Interviewer: The target is a YbjN domain-containing protein from the Terrabacteria group, with this sequence: MCPISAPESKRLAIAEFITRANYGMMIGNFELDFSDGEIRYKTGIDVEGDKLTSALINHLVYANLTMMDEYLPGIRAVIENNVFPQDAIAQIEQ

The starting minibinder is: SRKIVTVSLTLSKDGLIAEMIDDSENKIVVRVELAPKLKLKIRSKKKGKKEKVEEYDMSEELKGASITEKLAFIAFVLVVAFIKLQNSN

Designer: All structures and outcomes here come from computation, not experiment.

Interviewer: Binder Leu9, in the first strand, pairs its backbone with target Tyr41 and packs against Asn64, Leu65 and Met68. Does L9W make the association less stable?

Designer: Yes, it is predicted to be far less stable than with the starting design, which remains the reference. No reliable pose emerges. Tryptophan is probably too bulky for the space beside the target's helix.

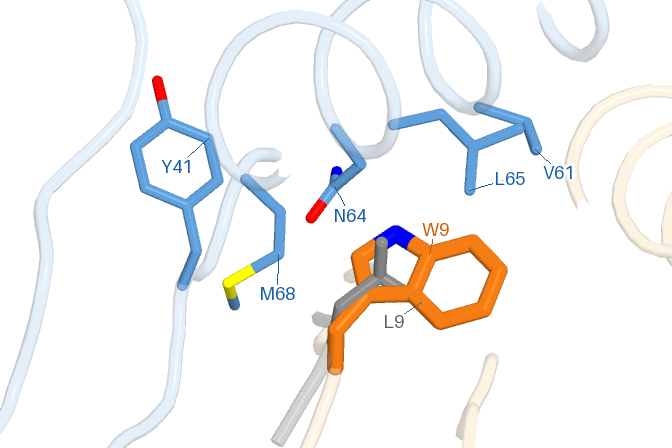
L9W near target Tyr41, Asn64, Leu65 and Met68, with the old side chain gray, the new one orange and target residues blue. The close-ups each come from a single predicted structure, whose polar contacts are dashed; only those that persist from model to model count as bonds in the text.

Interviewer: Ala75, in the binder's helix, only grazes target Val61 and Leu65. How does A75N fare against the reference?

Designer: Far worse in the prediction. Asparagine reaches target Val61, but binder Val7 and Leu9 lose some packing. A larger, polar group likely sits badly against this hydrophobic surface.

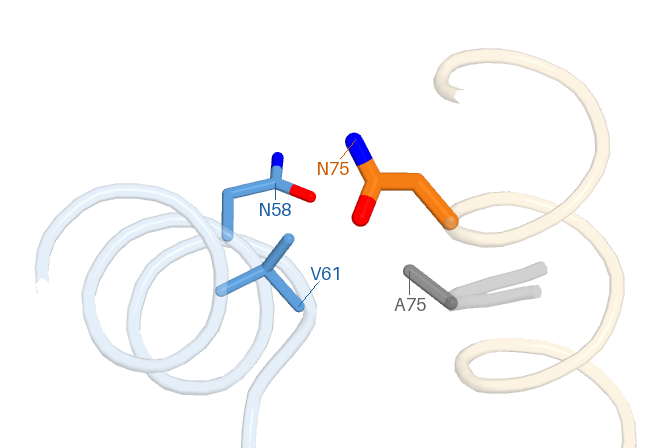
A75N with target Asn58 and Val61.

Interviewer: Binder Val7 forms backbone hydrogen bonds with target Thr43 and rests on Leu60, Val61 and Asn64. What would you anticipate from V7K?

Designer: A steep decline in predicted binding, with no dependable pose. The likely cost is burying a charge among hydrophobic side chains.

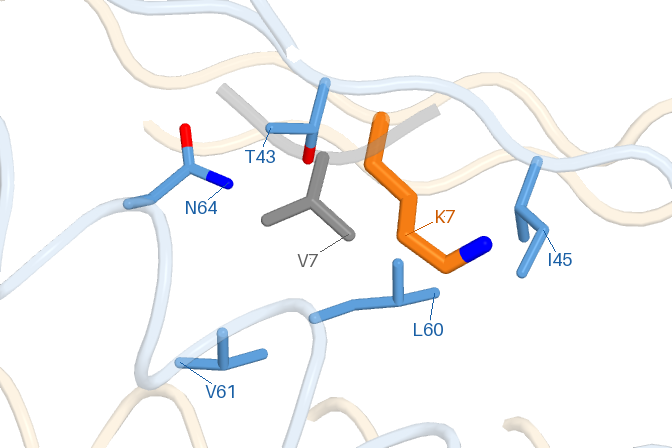
V7K with target Thr43, Ile45, Leu60, Val61 and Asn64.

Interviewer: Binder Ser8 lies against target Arg40 and Lys42. Is the S8T version a better binder than the reference?

Designer: Yes, it is predicted to be far better, and it becomes the reference. Threonine keeps the same partners, while binder Ile4 gains packing on target Asp46, Val7 a backbone hydrogen bond to target Asn64, and Ile83 contact with target Ile57. Threonine's branched side chain favors strands, so it may steady the binder's edge where it pairs with the target's sheet.

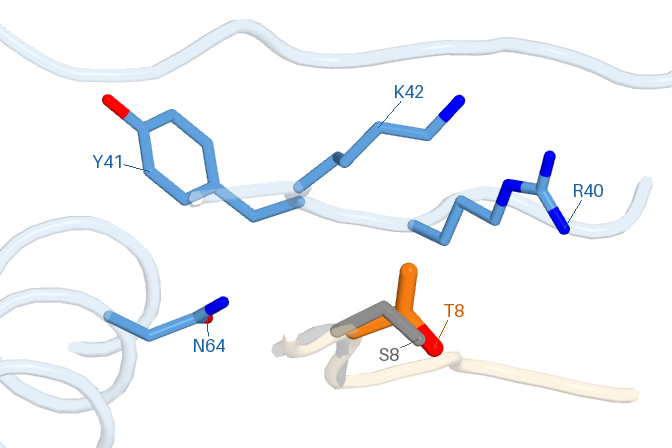
S8T with target Arg40, Tyr41, Lys42 and Asn64.

Interviewer: Binder Ser12 touches and hydrogen-bonds to target Glu38. Does S12K weaken the association?

Designer: Yes, the modelled complex is much less stable. Lysine forms a salt bridge with that glutamate, but binder Val7 loses its contacts with target Asn64, and other contacts rearrange. Perhaps the charge pair cannot repay the loss of a short side chain's close fit.

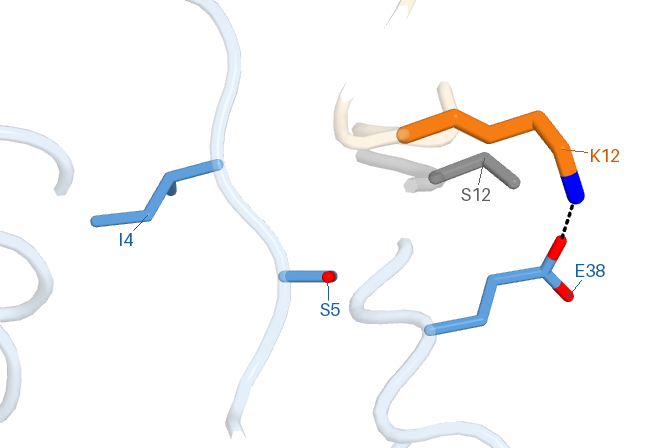
S12K with target Ile4, Ser5 and Glu38.

Interviewer: Binder Leu11 pairs its backbone with target Ile39 and nestles among Ile4, Ile39, Met68 and Ile75. How does L11P compare?

Designer: Its predicted binding is far worse. Proline touches target Ile4, Met68 and Leu72, and its backbone bonds to Ile4 instead of Ile39. Binder Ser12 also loses target Glu38. Proline has no amide hydrogen and less reach than leucine, which probably undermines both the strand pairing and the packing.

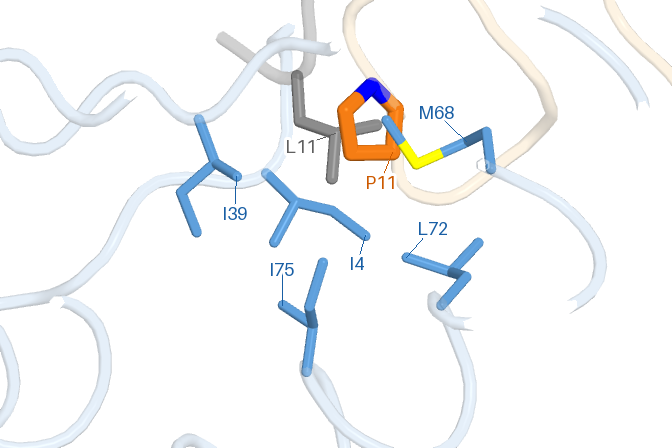
L11P with target Ile4, Ile39, Met68, Leu72 and Ile75.

Interviewer: Binder Ile4 packs against target Asp46. What do you expect from I4T?

Designer: A large drop in computed binding. The binder takes a different pose, with threonine only brushing target Asp46 through Gly49. Isoleucine's larger nonpolar surface may help hold this end of the strand in place.

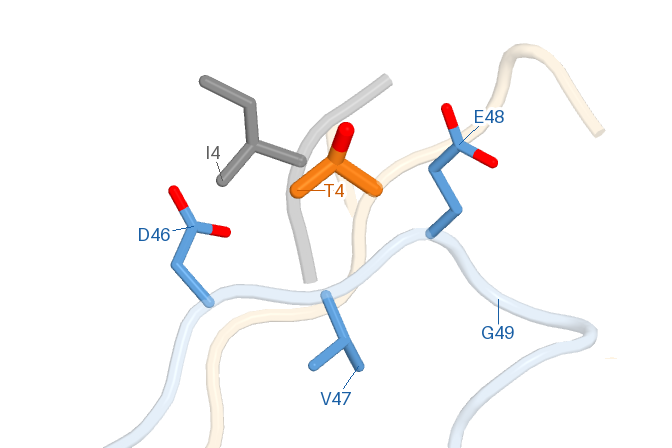
I4T with target Asp46, Val47, Glu48 and Gly49.

Interviewer: Pro36, in a binder loop, has no consistent contact with the target. Does P36L give a better binder?

Designer: Yes, it is predicted to bind better, so the reference now carries S8T/P36L. Leucine packs on target Met1 and Pro3 and forms a backbone hydrogen bond with Met1. Binder Leu16 and Lys70 also pick up that methionine, although a few first-strand contacts are lost. Replacing proline frees a backbone amide and adds hydrophobic reach, which plausibly helps the loop hold the target's N-terminus.

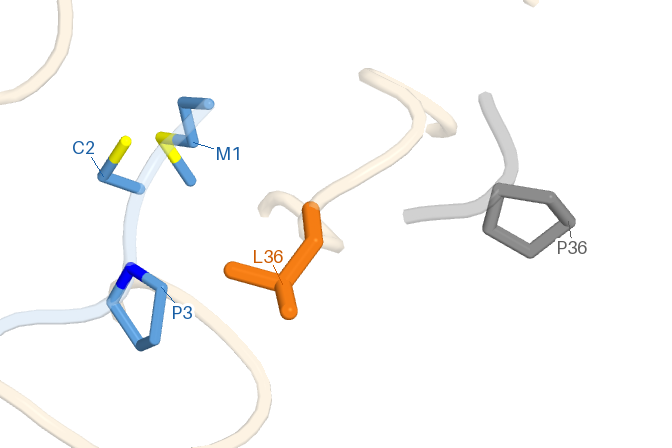
P36L with target Met1, Cys2 and Pro3.

Interviewer: Leu34, in the binder's third strand, makes only glancing contact with target Met1. Does L34Y destabilize the complex?

Designer: Yes, greatly, according to the prediction. Tyrosine packs on target Met1 and Pro3, but binder Leu16 loses its contact with Met1, and Leu36 its backbone bond there. The ring seems to displace a better arrangement.

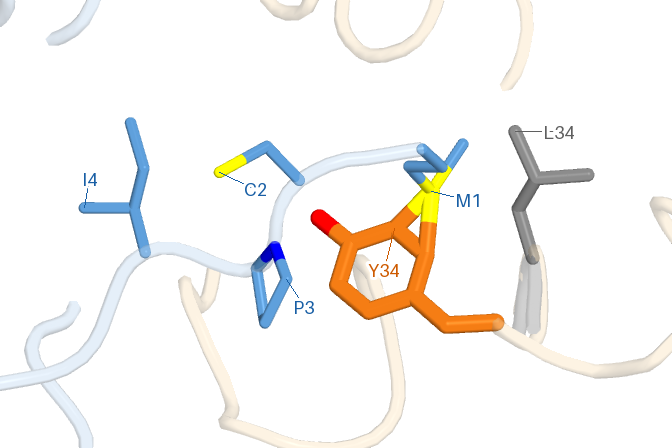
L34Y with target Met1, Cys2, Pro3 and Ile4.

Interviewer: Leu78, in the binder's helix, rests on target Val61. How does L78K fare?

Designer: Far worse in the model, with no convincing pose. Lysine probably brings a charge into the hydrophobic seam between the two proteins, and it might disturb the binder's own core too.

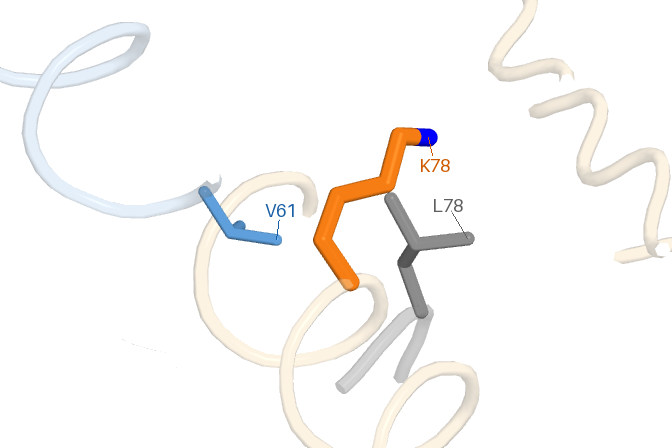
L78K with target Val61.

Interviewer: Gly15, in the binder's second strand, just skims target Met1. What would you anticipate from G15Y?

Designer: A sharp fall in predicted binding. Tyrosine finds no lasting partner on the target, and the Leu16 contact and Leu36 backbone bond to target Met1 disappear. Glycine may supply room or a backbone shape that this region needs.

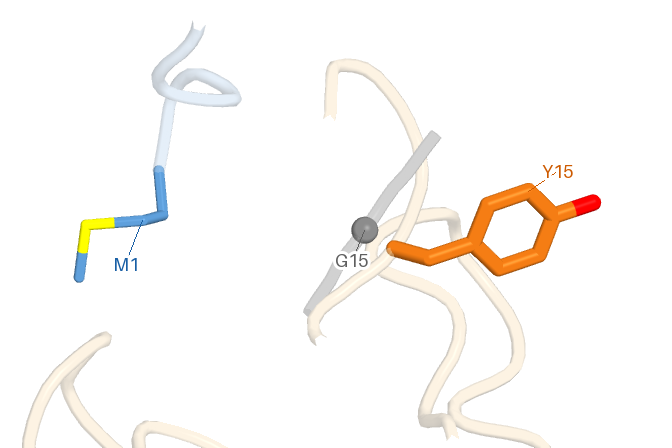
G15Y with target Met1.

Interviewer: Lys13, in a binder loop, lies just within reach of target Pro3 and Ser5. Is the K13Q version a better binder?

Designer: No, the two are predicted to be on par, and the reference keeps lysine. Glutamine hydrogen-bonds to the backbone of target Asp36, but a bond at the rim presumably gains little over bonding to water.

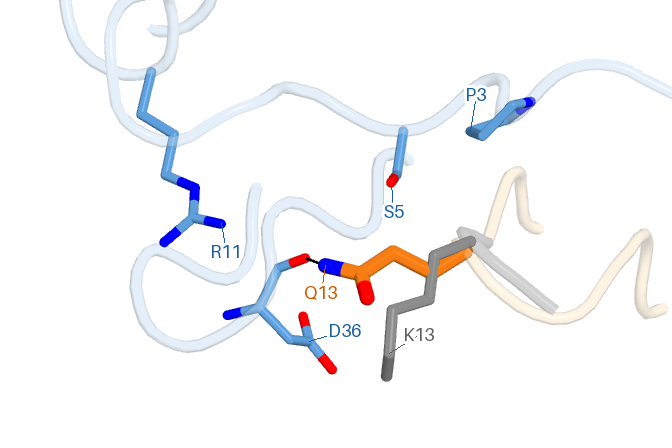
K13Q with target Pro3, Ser5, Arg11 and Asp36.

Interviewer: Leu16, in the binder's second strand, packs against target Met1. Does L16K make the association less stable?

Designer: Yes, far less stable by computation, and no trustworthy pose is found. Lysine likely spoils the hydrophobic cluster around that methionine, or the binder's fold beneath it.

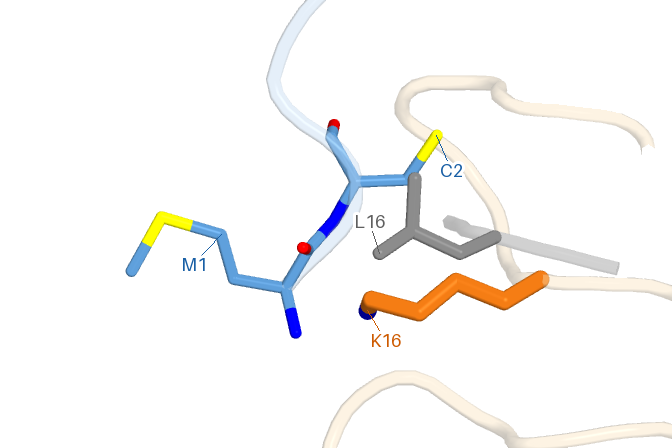
L16K with target Met1 and Cys2.

Interviewer: Back to binder Leu11, which pairs with target Ile39 and contacts Ile4, Ile39 and Met68. How does L11S compare with the reference?

Designer: It fares far worse in the prediction. The pose changes, with serine pairing with target Tyr41 and touching Asn64, both formerly partners of binder Leu9. Since serine and proline both do badly, leucine's hydrophobic bulk probably anchors the strand here.

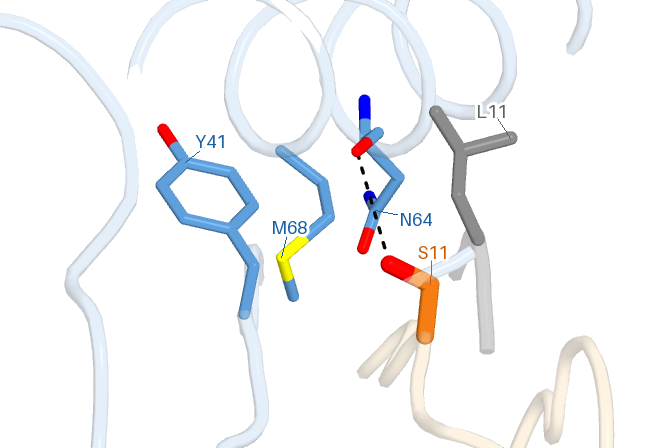
L11S with target Tyr41, Asn64 and Met68.

Interviewer: In the current reference, binder Leu9 makes backbone bonds to target Tyr41 and Asn64 and packs on Asn64 and Leu65. What do you expect from L9A?

Designer: A large predicted decline. The strand slips by two residues: Ala9 pairs with target Thr43, and binder Val5 with target Val47 instead of Ile45. Backbone bonds can form in either alignment, so side-chain fit probably chooses between them. Alanine appears too small, just as tryptophan appears too large.

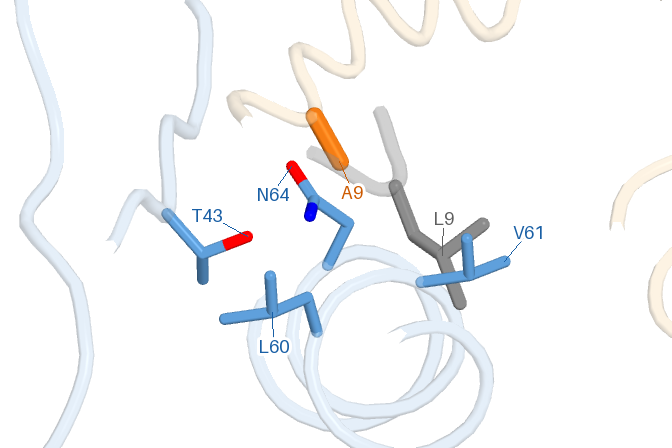
L9A with target Thr43, Leu60, Val61 and Asn64.

Interviewer: Binder Ile4 still lies against target Asp46. With P36L now present, does I4T make a better binder?

Designer: No, it is predicted to be much poorer. This time threonine hydrogen-bonds to the aspartate, but binder Lys3, Val7 and Thr8 lose packing on target Val47, Leu60 and Arg40, respectively. Both results suggest that a hydroxyl cannot replace isoleucine's nonpolar bulk.

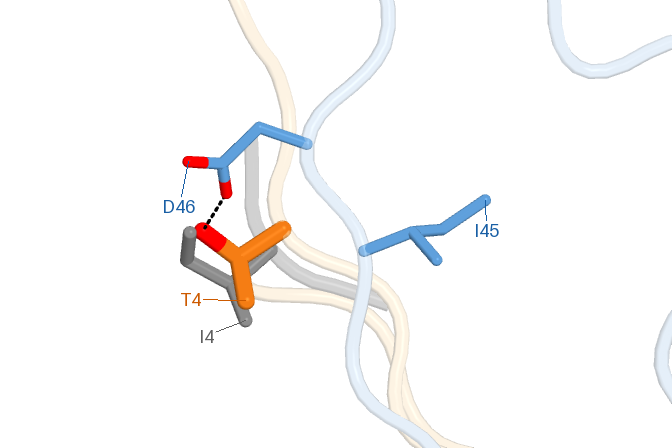
I4T with target Ile45 and Asp46.

Interviewer: Val79, in the binder's helix, sits against target Val61 and Tyr62. Does V79W weaken the association?

Designer: Yes, the computed association is much weaker. Tryptophan contacts target Ile57 and Asn58 instead, while binder Val7 loses target Leu60 and binder Asp22 loses target Leu52. The large ring probably keeps the helices from seating closely.

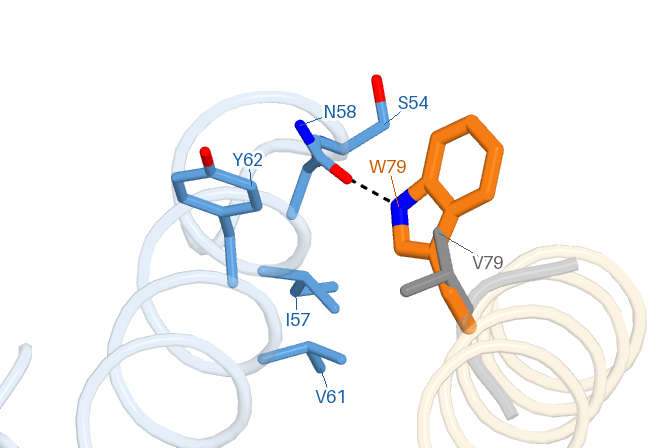
V79W with target Ser54, Ile57, Asn58, Val61 and Tyr62.

Interviewer: Binder Ala75 now lightly touches target Val61 and Tyr62. How does A75S fare?

Designer: Worse in the prediction, though without the large drop seen for asparagine. Serine packs on target Leu65, but the backbone bonds from binder Leu9 to target Asn64 and from binder Leu36 to target Met1 are lost. Both polar replacements suggest a preference for a small, nonpolar, helix-favoring residue.

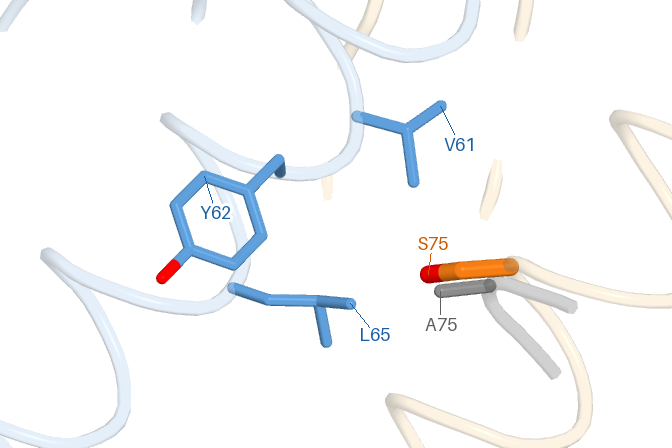
A75S with target Val61, Tyr62 and Leu65.

Interviewer: Which design comes out best overall?

Designer: S8T/P36L, which has a confidently modelled interface and is predicted to bind far better than the start. Its sequence is: SRKIVTVTLTLSKDGLIAEMIDDSENKIVVRVELALKLKLKIRSKKKGKKEKVEEYDMSEELKGASITEKLAFIAFVLVVAFIKLQNSN

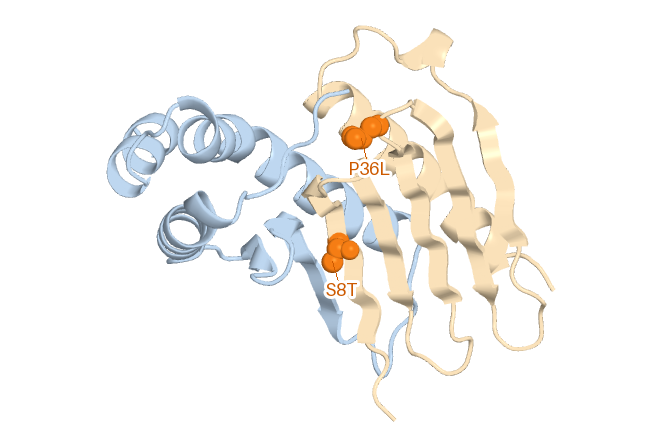
The final complex, with the target pale blue, the binder pale orange and the S8T/P36L side chains as orange spheres.

Interviewer: What does this target want from a binder?

Designer: The predictions favor a strand that extends the target's sheet, with binder Lys3, Val5, Val7, Leu9 and Leu11 pairing with target Val47, Ile45, Thr43, Tyr41 and Ile39. Val7, Leu9 and Leu11 supply medium-sized hydrophobic side chains against the target's helical surface from Leu60 to Met68. On the strand's other face, the branched Ile4 and Thr8 are preferred, with a small serine at position 12.

They also favor a close-fitting binder helix, with a small Ala75 and aliphatic Leu78 and Val79 near target Val61. Around the target's N-terminus, binder Leu16 and Leu36 provide hydrophobic contact, with Gly15 and Leu34 best left as they are. Position 13 accepts lysine or glutamine.

The changes to avoid, by these predictions, are charges or polar groups in the hydrophobic seam, large aromatics at positions 9, 15, 34 and 79, and shrinking Leu9 or Leu11. A new hydrogen bond or salt bridge is no guarantee of better predicted binding, especially when neighboring contacts are lost.